# A minibinder against shikimate kinase, side chain by side chain

The surface we are looking at belongs to shikimate kinase. It is built from several helices and neighbouring loops, with hydrophobic and charged side chains lying side by side. Our binder for it is a 74-residue protein of three helices.

The target sequence: MGIGSARGLGVALVGYRGTGKSTVGRIVADRLGWAFEDADEVLERRVGRPIASIFSERGEPAFRDLEAGTLRELTARSRLVIATGGGVVLREENREVLRAFGFVAWLSARPGTIVDRLRADPAGRPALTAAGLLGEVAEVLGRREALYRELAGAEVDTEGRSPGQVAEAVLAALPGSYREGP

The starting binder: MSEEEKEEEKRIAPKLGDLMDWYELINSFAKKGNLEAIKEVIAKVEEFIKEFPKVKNYREKFEEFKKEKLKEAE

Predicted starting complex, target first:
Amino acid sequence: MGIGSARGLGVALVGYRGTGKSTVGRIVADRLGWAFEDADEVLERRVGRPIASIFSERGEPAFRDLEAGTLRELTARSRLVIATGGGVVLREENREVLRAFGFVAWLSARPGTIVDRLRADPAGRPALTAAGLLGEVAEVLGRREALYRELAGAEVDTEGRSPGQVAEAVLAALPGSYREGP
Amino acid sequence: MSEEEKEEEKRIAPKLGDLMDWYELINSFAKKGNLEAIKEVIAKVEEFIKEFPKVKNYREKFEEFKKEKLKEAE
Repeated sequence: MGIGSARGLGVALVGYRGTGKSTVGRIVADRLGWAFEDADEVLERRVGRPIASIFSERGEPAFRDLEAGTLRELTARSRLVIATGGGVVLREENREVLRAFGFVAWLSARPGTIVDRLRADPAGRPALTAAGLLGEVAEVLGRREALYRELAGAEVDTEGRSPGQVAEAVLAALPGSYREGP
Repeated sequence: MSEEEKEEEKRIAPKLGDLMDWYELINSFAKKGNLEAIKEVIAKVEEFIKEFPKVKNYREKFEEFKKEKLKEAE
């Protein structure tokens, strides 16, 4: 069942990194006359440290807890466009919060491009060597895409499009009520 | 934080997404009990950490995470 019914006036952009969520989100927010926040940037401001430092000093579980707290704070607002981290959808509680926040747009890219980045090792990473491992990696990434698809009210393909073109597609997918201002 | 650590963190920032993907893979494989896959992805994270020796807490925090996830997969 799709859970794309918006409950509030907000736009969240979800999707894998490298799809331009922040750039697109700023354009969408400007067109709506709304505020824009990049969730990772807000997290860094709240903690006072770069995410790289959070990982090195406190570890991955602490980062995920901070990510969830930041999302809860942001989604309590309205008339806001949020660019989310690519992995934010992995926790069910985050998905529930995003559903209540408003309209979710999935900025998508070709699956091969994402898998190719994981295979590519131009600098110092061991190659993935087990044939079954690449299949398992694709399965895990496919699960994330299924979560994006389930959550989103619209998928907007980013391949071959400028940030402006992607933003126009997001705006075109919004419910009519989102464009009514004073 | 020393100037060397600050410079190394700047080099990390553009690669942080890859690191997060590898943690996600390890978490997923641990839930599936796929010990072989976890070990392969651990090697990728360990190569990443070698590139940033001045940010020493990465190794410590990854070792804690690794121990937990290998135990979960068993």

Nothing here is measured: every structure and every effect on binding is a computational prediction. Each mutant is made from the current lead, the best design so far, and compared with it. Mutations are always in the binder.

## Along the first and second helices

We begin with L25F+E51R, and binding is expected to decrease relative to the start. Helix 1 gains an aromatic ring and helix 2 has a charge reversed. Neither design can be placed reliably on the target, so contacts offer no explanation.

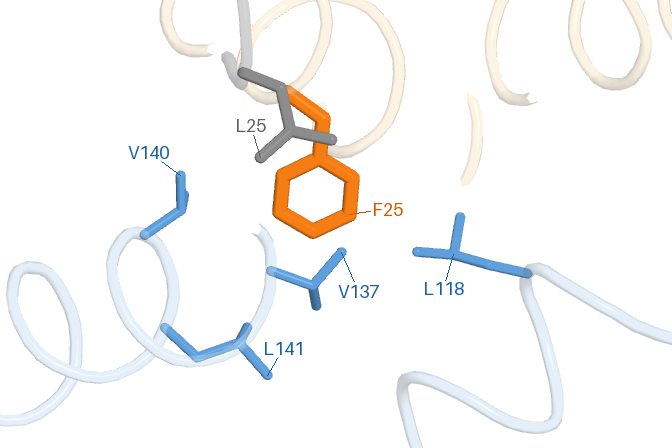
L25F near target Leu118, Val137, Val140 and Leu141, with the old side chain gray, the new one orange and target residues blue. These views use one predicted model apiece and draw its polar contacts as dashes; the text follows the consensus of the predictions, so the two can differ.

For K32N, the computed result is essentially unaltered binding. Helix 1 loses a positive charge, the binder's placement remains uncertain, and we keep the starting design.

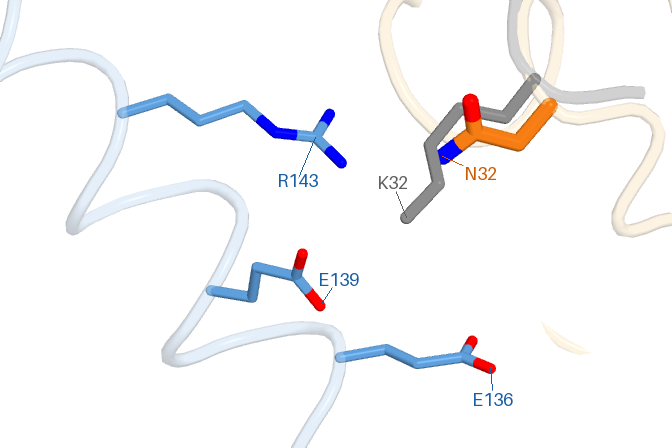
K32N with target Glu136, Glu139 and Arg143.

With A37R, the predicted effect is favorable. The binder now has a well-defined position, in which Arg37 on helix 2 forms a salt bridge with target Glu139. Alanine has neither the reach nor the charge for this pairing, which plausibly helps locate the binder. This becomes the current lead.

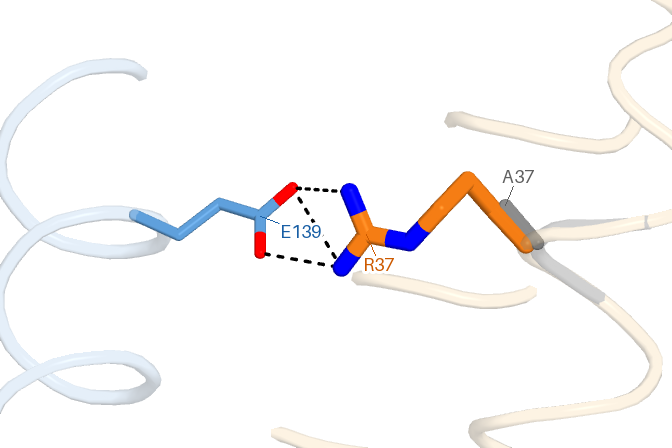
A37R with target Glu139, the old binder laid onto the new pose.

## Around the target helix carrying Ser53 and Ser56

The Y58L mutant is a keeper, predicted to bind far better. On helix 3, Tyr58 rests against target Phe55 and Ser56. Leucine gives up Phe55 but stays against Ser56, and their backbones now share a hydrogen bond, while binder Asn57 meets target Glu57. The smaller side chain may let the helix settle closer. We carry it forward with A37R.

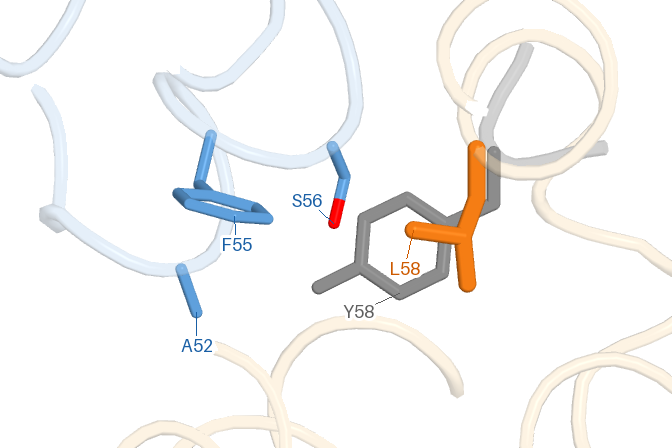
Y58L with target Ala52, Phe55 and Ser56.

Once we make E9D, binding is expected to decrease. Glu9 on helix 1 lies against target Ser53 and hydrogen-bonds to it, despite the nearby negative charge of target Glu57. Aspartate, one carbon shorter, apparently cannot reach the serine, yet still faces the like charge.

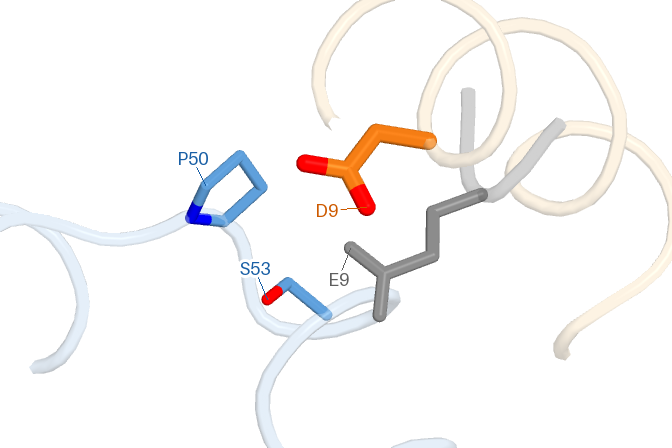
E9D with target Pro50 and Ser53, the old binder laid onto the new pose.

## Across the face of the first helix

For P14S+K32W, we compute far weaker binding. Binder Pro14 sits against target Ala123, with a backbone hydrogen bond to Arg125 in the same loop; serine holds no lasting contact. Further along helix 1, tryptophan meets target Arg143, where lysine has no steady partner.

The binder shifts. Its Arg37 gains a salt bridge to target Glu136, but its Glu9 loses packing with target Ser53, and its Asp21 with target Tyr16 and Val140. Either mutation could be responsible.

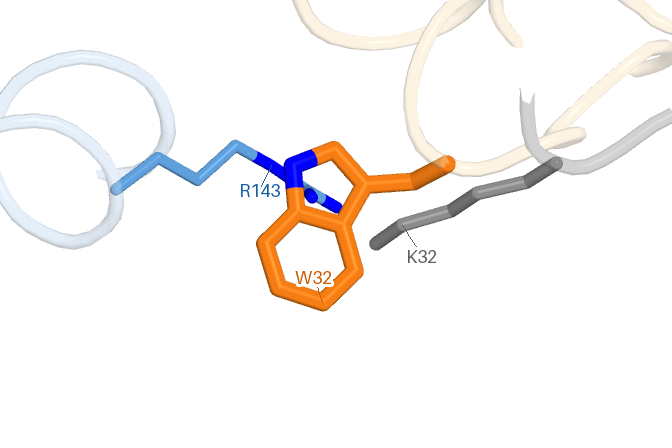
K32W with target Arg143.

The predicted effect of Y23G+L58K is strongly unfavorable. In the current lead, Tyr23 lies against target Phe55 and Glu60, and Leu58 against target Ser56; the mutant has no dependable placement. Glycine removes a ring and tends to loosen helices, while lysine brings charge to a close contact. We cannot separate the effects.

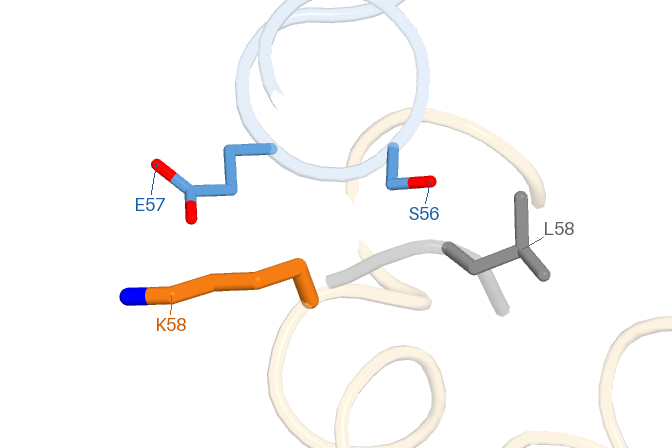
L58K with target Ser56 and Glu57, the mutant laid onto the earlier design's pose.

The E24R mutant is one to drop, modelled as binding far worse. Binder Glu24 leans on target Leu90 and forms a salt bridge with target Arg144. Reversing its charge would set arginine against arginine, which may be why the binder no longer finds a clear position.

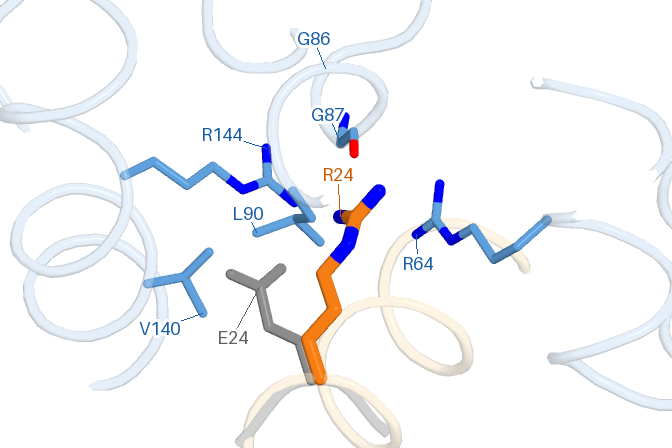
E24R with target Arg64, Leu90, Val140 and Arg144, the mutant laid onto the earlier design's pose.

With D21Y+L25D in place, binding is expected to fall sharply. Binder Asp21 bridges to target Arg17 and Arg144, hydrogen-bonds to Tyr16 and nestles against that ring and Val140. Binder Leu25 covers target Glu139 and Val140. Neither replacement keeps a steady contact, and the binder sits differently. We have probably mismatched both sites, with a neutral ring at the arginines and an acid at a partly greasy, partly acidic patch.

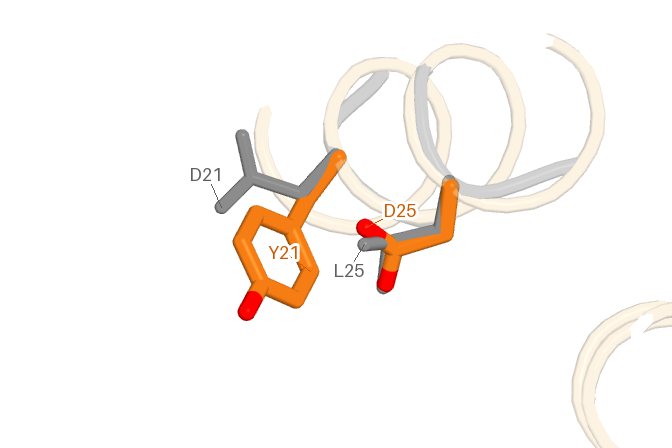
D21Y+L25D, the old binder laid onto the new pose, with no target residue close enough to draw.

## Beside target Phe55 and Glu139

For Y23M+F29Y, computed binding is far weaker. Methionine still meets target Phe55 and Glu60, and either ring at binder position 29 only grazes target Glu139. The losses appear on helix 3, where Asn57 parts from target Glu57 and Lys61 from target Gly59, so the damage may be indirect.

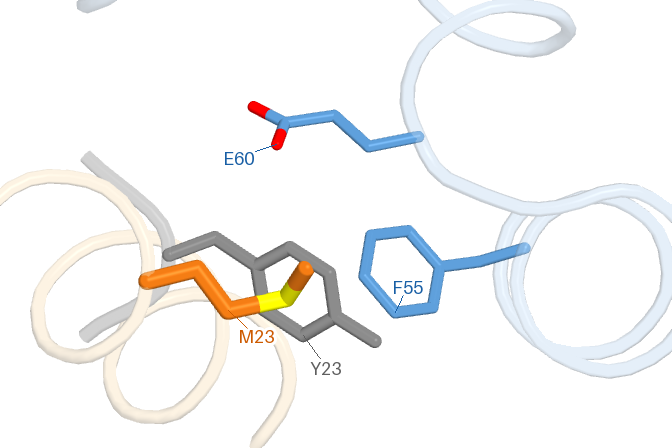
Y23M with target Phe55 and Glu60.

Y23F has an unfavorable predicted effect. Only the hydroxyl goes, and the ring still lies against target Phe55 and Glu60, although binder Pro14 loses touch with target Ala123. The hydroxyl seems to matter, but the local contacts do not tell us why.

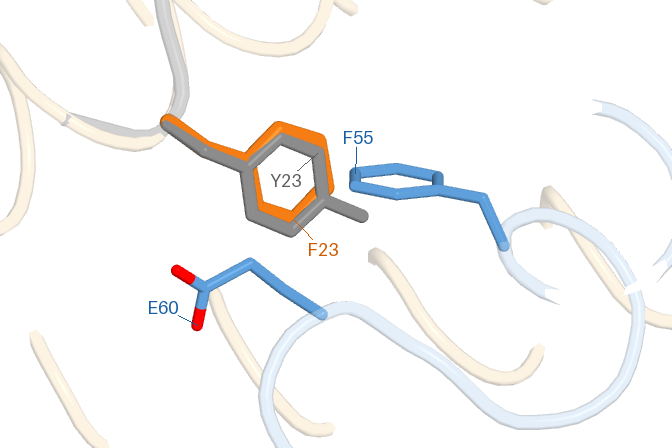
Y23F with target Phe55 and Glu60.

The F29S mutant brings no real gain or loss in predicted binding. Binder Phe29 merely brushes target Glu139, and serine has no steady partner, which suggests that the ring contributes little. The current lead stands.

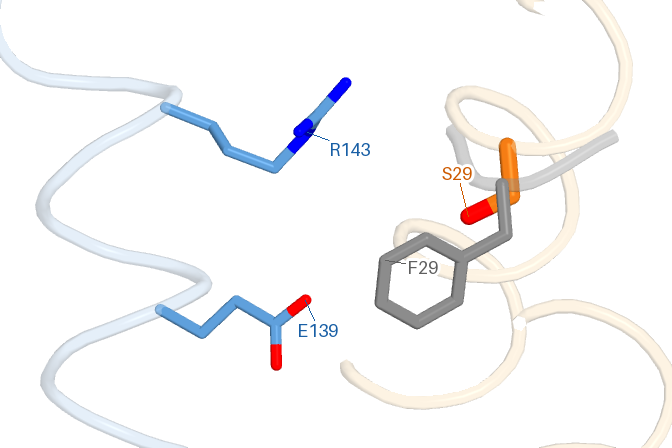
F29S with target Glu139 and Arg143.

## At the edges of the contact

When we make K44N, binding is expected to stay about level. Lys44 on helix 2 forms a salt bridge with target Glu136, whereas asparagine only skims that residue and Leu128. Meanwhile binder Trp22 gains contact with target Ala127, and binder Lys15 approaches the like charge of target Arg125. Either the bridge is worth little or the changes cancel. We keep the lysine.

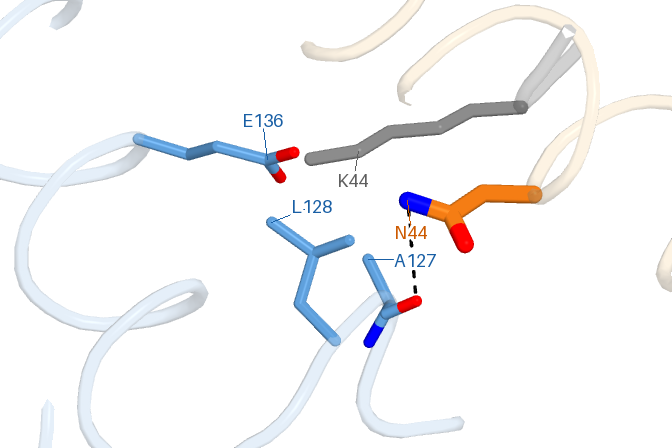
K44N with target Ala127, Leu128 and Glu136.

For A13L, we compute weaker binding. Ala13 on helix 1 hardly reaches target Ala52, and leucine presses against it. The added contact does not explain the loss, though the space may simply suit a small residue.

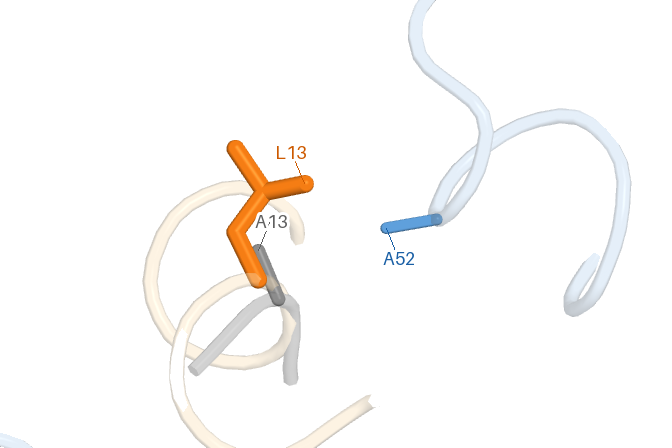
A13L with target Ala52.

## From target Phe63 to Arg144

The predicted effect of M20V+N57Y is strongly unfavorable. Met20 on helix 1 fits against target Phe55 and Phe63, while the shorter, branched valine makes only glancing contact. On helix 3, tyrosine stays against target Glu57 but lacks asparagine's hydrogen bond to its backbone. Binder Lys61 also leaves target Gly59, though binder Leu25 gains target Glu136. Both mutations plausibly cost something.

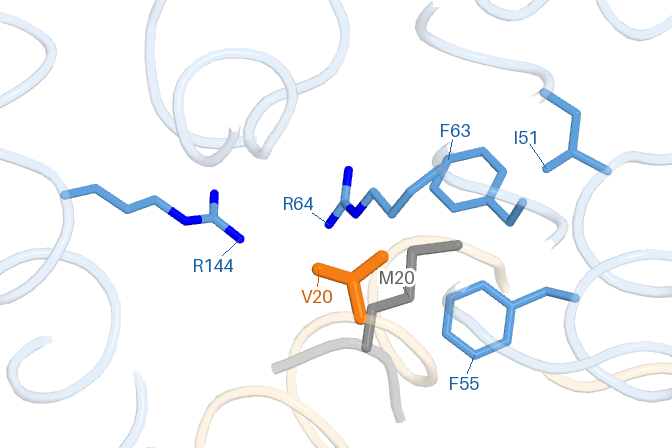
M20V with target Ile51, Phe55, Phe63, Arg64 and Arg144.

The E24W mutant is one to drop, predicted to bind worse. Tryptophan keeps the contact with target Leu90 and adds Val140, but gives up the salt bridge to target Arg144. Extra hydrophobic surface apparently does not replace a polar partner for that arginine.

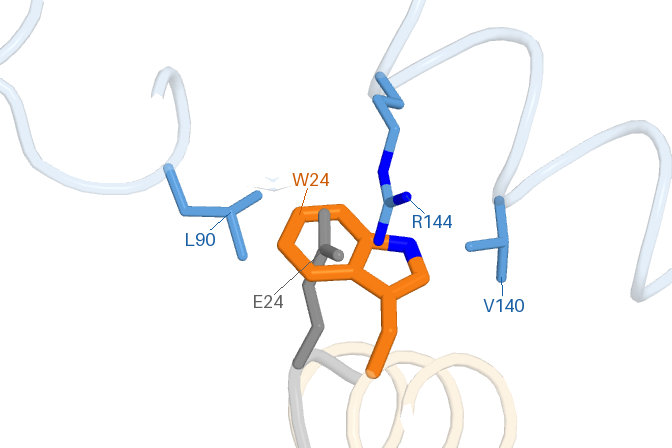
E24W with target Leu90, Val140 and Arg144.

Once we try E24H, binding is expected to stay about level with the current lead. Histidine lies against target Leu90 and Arg144 and hydrogen-bonds to the arginine. Comparing all the residues tried here, we can infer that engaging Arg144 through a polar group matters more than carrying a full negative charge. Glu24 stays.

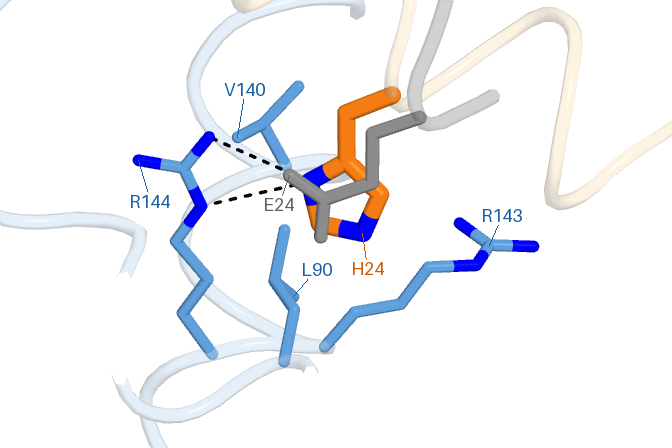
E24H with target Leu90, Val140, Arg143 and Arg144.

## Beside target Ala52 and Ser53

For E9I+V55L, the computed result is tighter binding. Ile9 gives up glutamate's hydrogen bond to target Ser53, but rests on both Ala52 and Ser53 and removes the like charge near target Glu57. In the binder's loop, position 55 only grazes target Ser56, before and after. Binder Pro14 loses contact with target Ala123, and binder Trp22 with target Glu136. Reach without repulsion at position 9 would fit the E9D result too, but neither mutation is tested alone. We carry both forward.

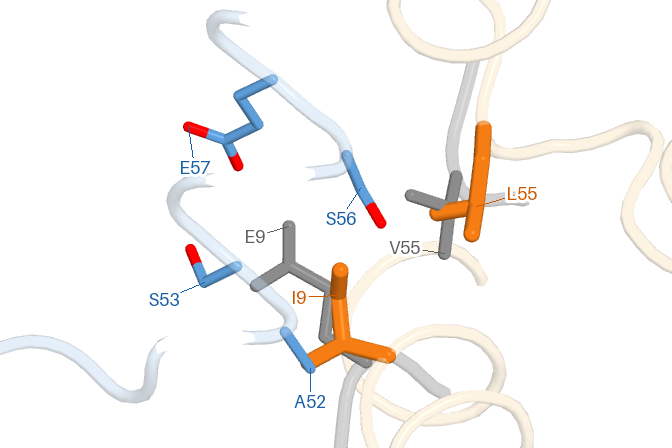
E9I+V55L with target Ala52, Ser53, Ser56 and Glu57.

## The whole interface

The best design in the series is E9I+A37R+V55L+Y58L. Its interface is modelled with confidence, and it is predicted to bind far better than the start.

Its sequence: MSEEEKEEIKRIAPKLGDLMDWYELINSFAKKGNLERIKEVIAKVEEFIKEFPKLKNLREKFEEFKKEKLKEAE

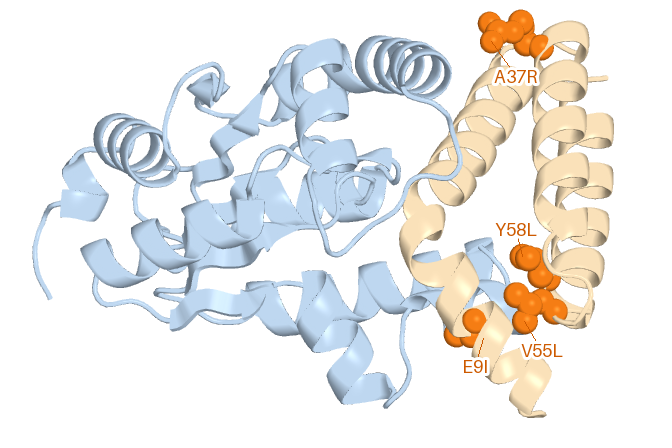
The whole final complex, target pale blue and binder pale orange, with side chains that differ from the start as orange spheres.

So what does this target want? The predictions favor a first helix that serves two kinds of surface. Around target Phe55, it offers hydrophobic side chains: Leu16, Leu19, the long Met20, and Tyr23 with its hydroxyl. Toward target Arg17 and Arg144, it offers Asp18, Asp21 and Glu24, with histidine tolerated at 24. Beside them, binder Leu25 covers target Val140.

Around that core, the predictions favor arginine at 37 to pair with target Glu139, leucine over tyrosine at 58 beside target Ser56, and isoleucine at 9 together with leucine at 55. Positions 29 and 44 tolerate smaller polar residues.

They argue against arginine or tryptophan at 24, a shortened acid at 9 and added bulk at 13. On the less direct evidence of paired mutations, they also favor leaving binder Pro14, Met20, Asp21, Leu25 and Asn57 as they are.